Biochemist: Which surface of the target does this binder cover?

Structural biologist: A mostly helical face of a DUF86 domain-containing protein from Bacteroidales, where charged side chains surround a hydrophobic patch. The 74-residue minibinder lays its second and third helices across it. Every structure and outcome here comes from computation, not measurement.

Biochemist: The target sequence is: MYDTEIIRSSLLKVEIAIDRILERSETIHSSDDFLSTPTGVERMESICMLLIAIGESIKRVDKATDKQLLSQYPEIDWKGVMGMRDIIAHHYFDIDADVVFDVMKNNLPAVKETIDKMITKLFNI

The starting binder is: SSKRVYELKPDAPPLVREFSRIMQDLYDRVGAGNSAAIRTLLLLYFKYSDALSDEDDRDEAFDIFLAFFEVFDQ

Computed backbone of the complex, before any changes:
């Protein structure tokens, strides 16, 4: 088995980050909610930071498992998840609120479910 | 109120040390829960992470990012 402490801590960081995004998005019902108020913009920036943390942490898992773990869960676009840091970095000053909203509402719940399955299977919790 | 937020590895290269120092200086001036500091943290993280070629150094830059994000995101 690979370095289980790196894998465990990285998966837990992903799970916590997703929970924080979902909590912060409870009142966000459309991409316009991000851009219509200063509070909405601050929330979008916070969500972007959490998305970066998710992508970087998944990269650590992929590296630590010699790319053998994520491939067992093909229902998730892991390349898309790992690429989020670069997308946000290259488009930060003109970030597409539609993209952020779509990821948050339509992708993260499935990622969370999959992370929970990984943790259960790997660590018998 | 000059609590150290992130403890550098002994062999951290100059760019990693510089990133941590700048963020610590900012934290010392503005304190926790500062939304402008969050934006500064993100932009500096991109700058320093992109300038680092070694994966372990990039991992440390990410750990610095996480530590300061936790104190500013209150």
């Amino acid at each position: 088995m690979y370095d289980t402490e790196i894998i465990r801590s990285s998966l837990l960081k992903v799970e916590i980050a997703i929970d924080r995004i979902l909590e912060r998005s409870e009142t966000i019902h459309s991409s316009d909610d991000f851009l219509s108020t200063p509070t909405g913009v601050e929330r979008m920036e916070s969500i972007c930071m959490l998305l970066i943390a998710i992508g970087e942490s998944i990269k650590r898992v992929d590296k630590a498992t010699d790319k053998q773990l994520l491939s067992q869960y093909p229902e998730i676009d892991w390349k898309g998840v790992m690429g989020m840091r670069d997308i946000i970095a290259h488009h930060y000053f003109d970030i597409d609120a539609d993209v952020v909203f779509d990821v948050m509402k339509n992708n993260l719940p499935a990622v969370k479910e999959t992370i929970d399955k990984m943790i259960t299977k790997l660590f018998n919790i | 109120s000059s609590k150290r937020v992130y403890e550098l590895k002994p062999d951290a290269p100059p760019l990693v040390r510089e990133f941590s120092r700048i963020m610590q200086d900012l934290y010392d001036r503005v304190g926790a829960g500062n939304s402008a500091a969050i934006r500064t943290l993100l932009l500096l993280y991109f700058k320093y992470s992109d300038a680092l070629s070694d994966e372990d150094d990039r991992d440390e830059a990410f750990d610095i990012f996480l530590a300061f994000f936790e104190v500013f995101d209150q």

How does binding shift, if at all, with F62K/D63W?

Structural biologist: It is predicted to shift sharply downward. In helix 3, binder F62 rests against target A53, E56 and R60, and binder D63 pairs with that arginine. The candidate cannot be placed reliably, so its contacts are unknown. Losing a ring and an acid while adding positive charge near R60 plausibly hurts. The start remains the running best.

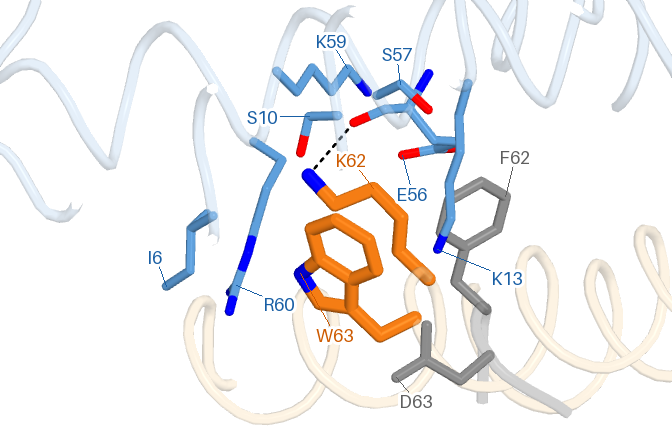
F62K/D63W near target E56 and R60, with old side chains gray, new ones orange and target residues blue. The close-ups each come from a single predicted structure, whose polar contacts are dashed; the text goes by what most predictions agree on, which may be fewer bonds.

Biochemist: How does S35Y affect recognition of the target?

Structural biologist: Predicted recognition looks essentially the same. Binder S35, in helix 2, only grazes target E42, and tyrosine finds no lasting partner. Serine stays.

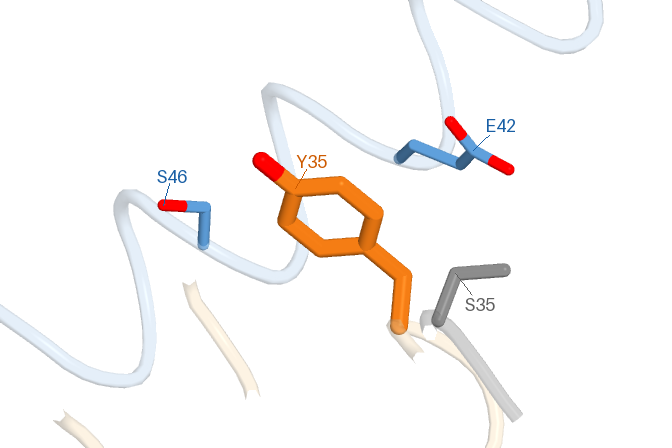
S35Y with target E42 and S46.

Biochemist: I need something at least as good as the running best. Does L66Y clear that bar?

Structural biologist: Yes, it is predicted to surpass it. Binder L66, in helix 3, lies against target K13, while tyrosine reaches target A53 too, suggesting that the broader ring covers this surface better. Binder D56 also gains a salt bridge to target K63. L66Y is carried forward.

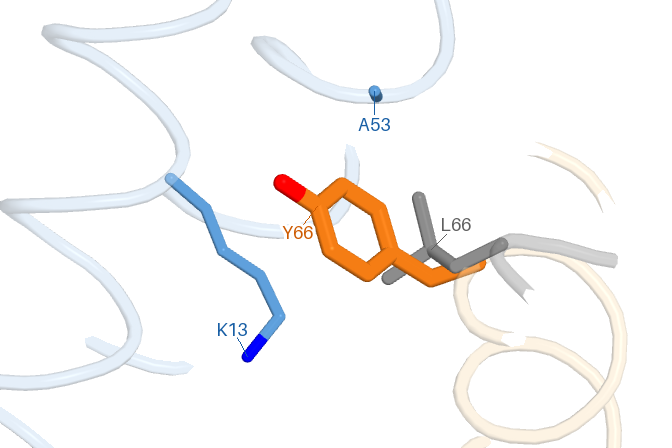
L66Y with target K13 and A53.

Biochemist: Is E55D going to bind worse?

Structural biologist: No, about equally in the prediction. Binder E55, in helix 3, leans on target K63, which the shorter aspartate scarcely reaches. That packing seems to matter little, and glutamate stays.

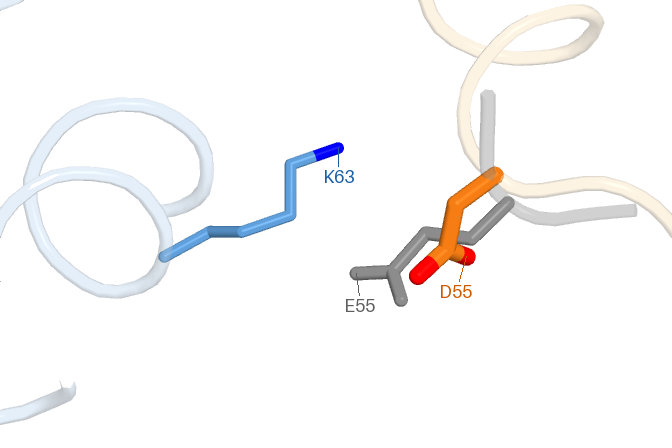
E55D with target K63.

Biochemist: Predict the consequence of R39Y/D50H for target engagement.

Structural biologist: Probably weaker engagement, so neither is kept. Helix 2 loses the salt bridges from binder R39 to target E45 and from binder D50 to target R85. The tyrosine settles against target Y92 and F93, but the histidine has no stable partner, and binder Y45 loses its hydrogen bond to target E56. The new packing apparently cannot repay those polar losses.

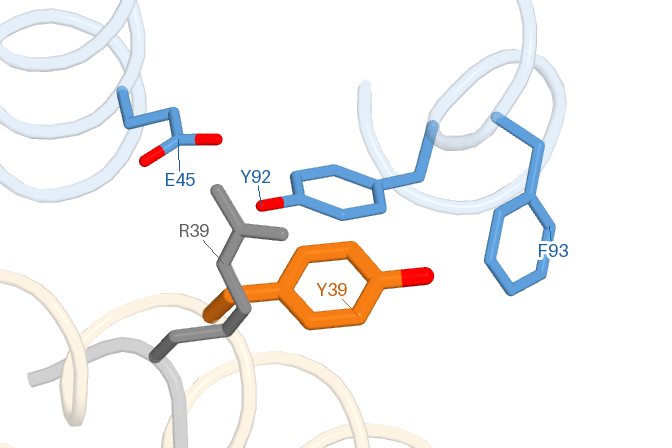
R39Y with target E45, Y92 and F93.

Biochemist: How do you rate D56W/Y66Q?

Structural biologist: Harmful to predicted binding, and both are dropped. In helix 3, tryptophan gives up the salt bridge to target K63 without a steady replacement. Glutamine merely brushes target K13, A53 and S57, where tyrosine sits snugly on the first two. Either loss could be responsible.

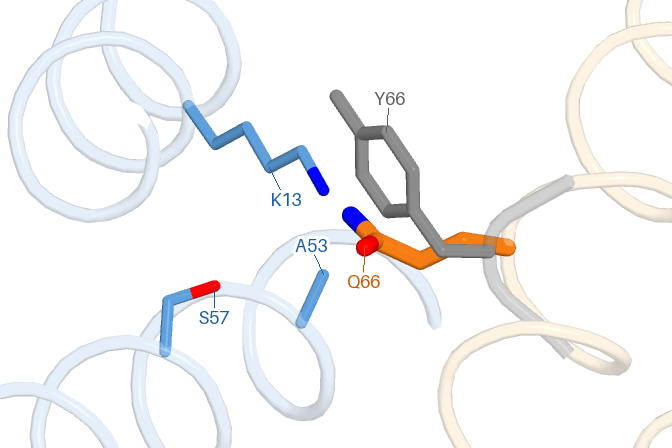
Y66Q with target K13, A53 and S57.

Biochemist: Which way, if any, does Y45F/D59G shift binding?

Structural biologist: Downward, by the prediction. Phenylalanine in helix 2 lacks the hydroxyl that bonds to target E56. Glycine in helix 3 preserves a backbone hydrogen bond to target R60, but loses the packing there and a salt bridge to target K63. It may also loosen the helix. The running best stands.

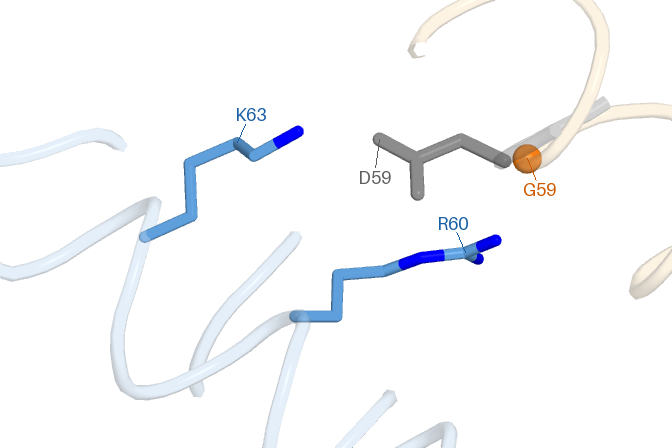
D59G with target R60 and K63.

Biochemist: Help me understand what D63P does to recognition.

Structural biologist: Modelled recognition suffers. The salt bridge to target R60 dwindles to a glancing touch, and binder D59 stops packing against that arginine. The missing charge is a likely cause, and proline may also distort helix 3. Aspartate stays.

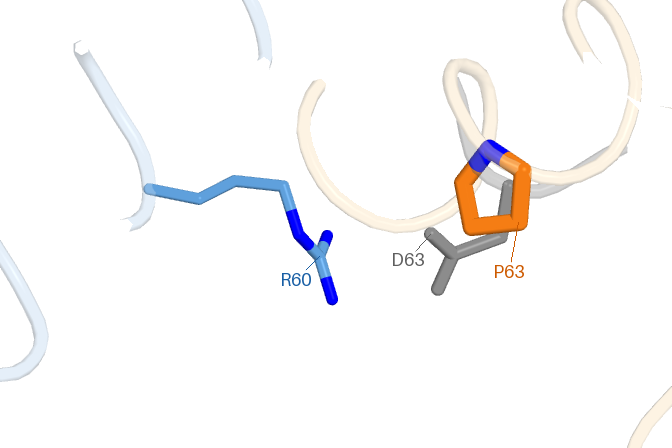
D63P with target R60.

Biochemist: Does S35A/E55D at least equal the running best?

Structural biologist: Yes, it is expected to match it, though not to replace it. Neither serine nor alanine at binder position 35 holds on to the target. Binder D55 this time packs and forms a salt bridge with target K63, to no evident advantage, so either acid seems to serve.

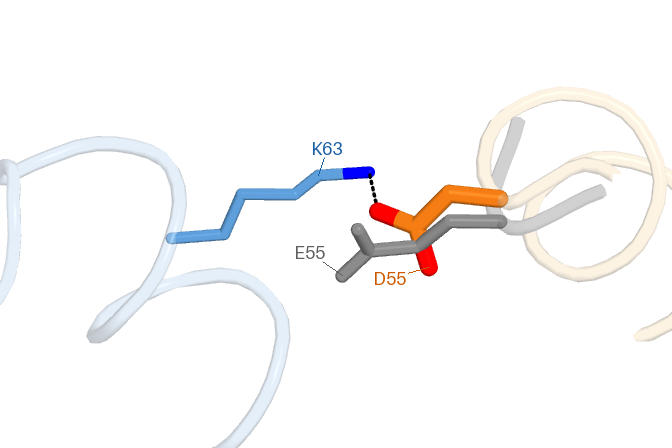
E55D with target K63.

Biochemist: Will D59T/F69Y bind worse?

Structural biologist: Yes, worse, as modelled, so neither is kept. Threonine loses the backbone hydrogen bond and packing with target R60, plus the salt bridge to target K63. Further along helix 3, tyrosine retains phenylalanine's contacts with target M49 and L50 and adds a hydrogen bond to target R24. Elsewhere, binder Y45 releases target E56, and binder F65 leaves target I52. The losses may outweigh the new bond, but neither mutation can be blamed alone.

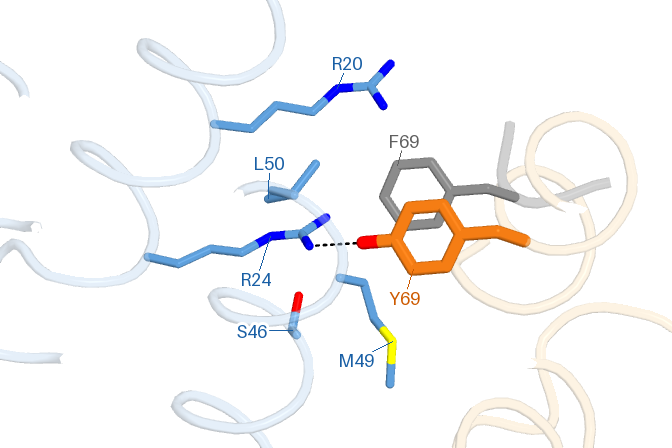
F69Y with target R24, M49 and L50.

Biochemist: What do you predict for engagement with S49W/F69V?

Structural biologist: Probably stronger engagement. In helix 2, serine's hydrogen bond to target R85 gives way to tryptophan packing. Binder Y45 also settles against that arginine, while binder D50 loses its salt bridge to it. Valine keeps target M49 but not L50, and binder I38 and D73 gain packing on target S46 and M49, respectively. Aromatic rings suit arginine's flat guanidinium group, and valine may let its neighbours approach, though the credit cannot be divided. Both mutations join the running best.

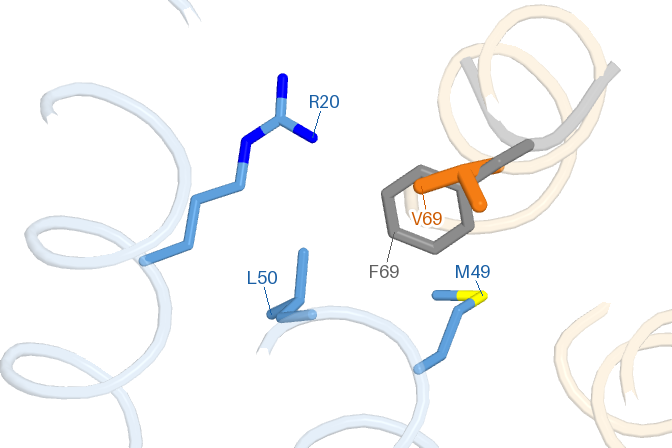
F69V with target R20, M49 and L50.

Biochemist: Rate F65V as a modification.

Structural biologist: Most likely harmful to predicted binding. Binder F65, in helix 3, covers target M49 and I52, whereas valine hardly reaches the methionine. Binder F62 picks up both, but binder I38 loses its packing, binder D73 loses its salt bridge to target R20, and binder D59 approaches the like-charged target E56. The cost may lie in this wider rearrangement. Valine is rejected.

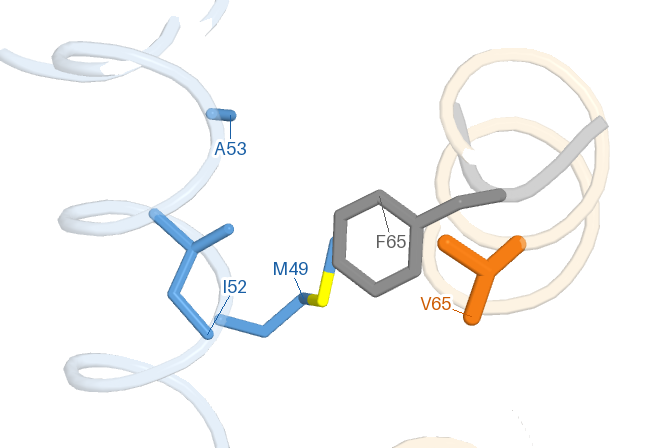
F65V with target M49, I52 and A53.

Biochemist: Does binding shift with R39K?

Structural biologist: It doesn't shift appreciably in the prediction. Arginine packs and forms a salt bridge with target E45, while lysine lies against target E45 and Y92 without the bridge. That bridge therefore looks dispensable, although arginine stays.

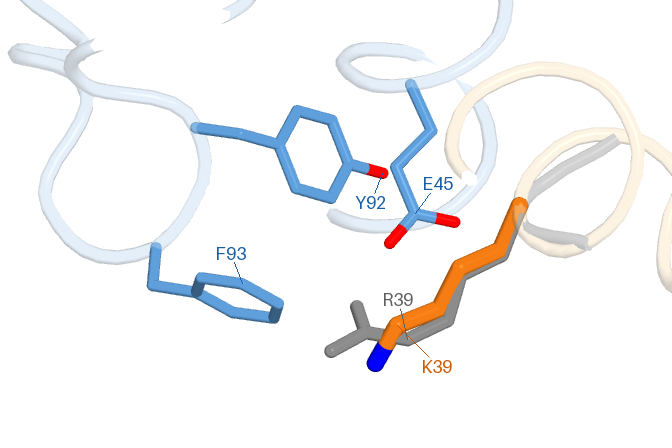
R39K with target E45, Y92 and F93.

Biochemist: What is the effect of D63H/D73E on recognition?

Structural biologist: Predicted recognition suffers greatly. Histidine trades the salt bridge to target R60 for a hydrogen bond. In the binder's terminal loop, glutamate keeps aspartate's contacts with target R24, S46 and M49 but loses R20. Binder D59 switches its salt bridge from target K63 to R60 and loses its backbone hydrogen bond. Disturbed charge pairing at both sites is a plausible cause, and both aspartates stay.

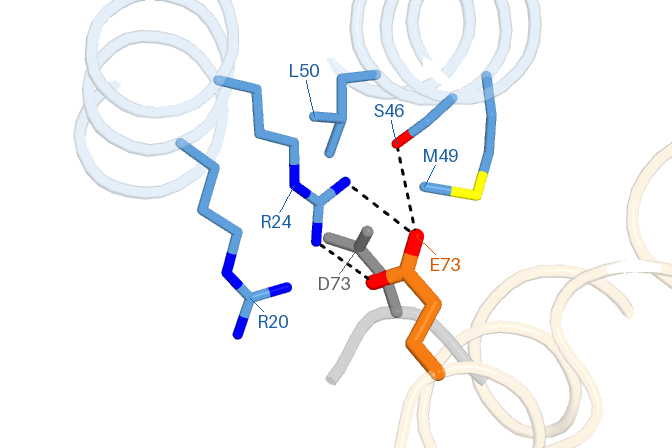
D73E with target R20, R24 and S46.

Biochemist: Does F65A/E70L meet the bar set by the running best?

Structural biologist: Yes, and it is predicted to surpass it by far. Alanine surrenders the ring's packing and just skims target M49. Leucine, also in helix 3, replaces a salt bridge to target R20 with packing and a backbone hydrogen bond to it. Binder L41 now meets target M49 as binder I38 and D73 leave it, binder L42 reaches target E45, and binder Y66 bonds to the backbone of target K13. Leucine may suit arginine's hydrocarbon stem, and alanine may let the helices reseat. Given F65V, however, alanine could instead be a cost that leucine outweighs. Both are carried forward.

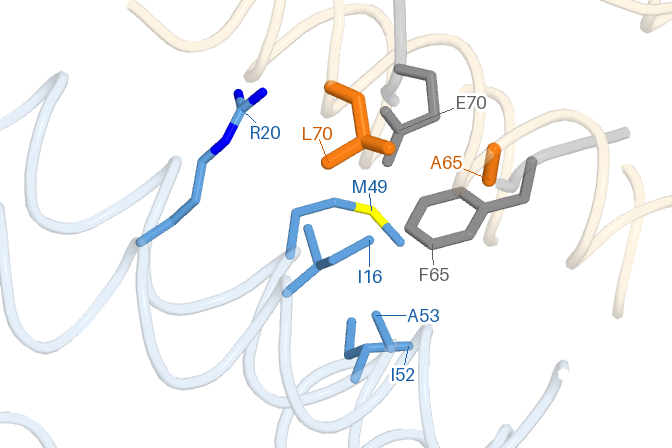
F65A/E70L with target R20, M49 and I52.

Biochemist: Is the Q74H candidate going to bind worse?

Structural biologist: No, it is expected to bind about equally. At the binder's last position, either side chain only grazes target R24. Binder D73 gains packing on that arginine without clear benefit, so glutamine stays.

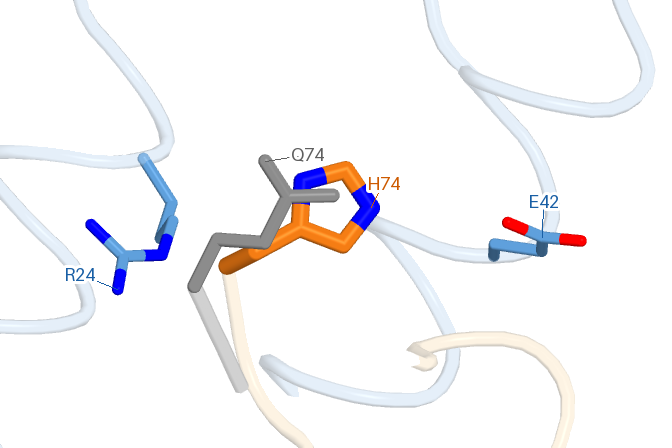
Q74H with target R24 and E42.

Biochemist: Which candidate is best overall?

Structural biologist: The one carrying S49W/F65A/L66Y/F69V/E70L, which has a confidently modelled interface and is predicted to bind far better than the start. Its sequence is: SSKRVYELKPDAPPLVREFSRIMQDLYDRVGAGNSAAIRTLLLLYFKYWDALSDEDDRDEAFDIAYAFVLVFDQ

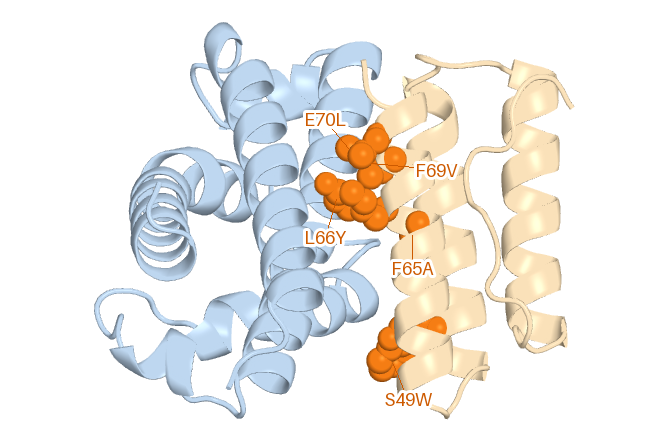
The final complex, with the target pale blue, the binder pale orange and side chains that differ from the start as orange spheres.

Biochemist: So what does this target want from a binder?

Structural biologist: The predictions favor a hydrophobic centre. Binder L41, L42 and V69 gather around target M49, binder L43 covers target Y92 and F93, and binder F46 meets target I52, I88, A89 and Y92. Binder F62 and Y66 both lie on target A53. Tyrosine at 66, which also holds target K13, is the only gain traced to a single mutation.

Around that centre, they favor acids at selected positions: binder D63 against target R60, binder D73 against target R20 and R24, and either acid at 55 near target K63. Binder D59 also looks worth keeping. Yet an arginine need not be met only with charge, since binder W49 on target R85 and binder L70 on target R20 both appear in improved candidates. Each arrives with a smaller residue elsewhere, V69 and A65 respectively, so the support is for those pairs.

Binder positions 35 and 74 seem tolerant, and 39 accepts lysine. The predictions disfavor proline at 63 and valine alone at 65. Paired mutations that remove the acid at 59, 63 or 73, or the ring at 62 or 66, also fare poorly, though each mutation's share is uncertain.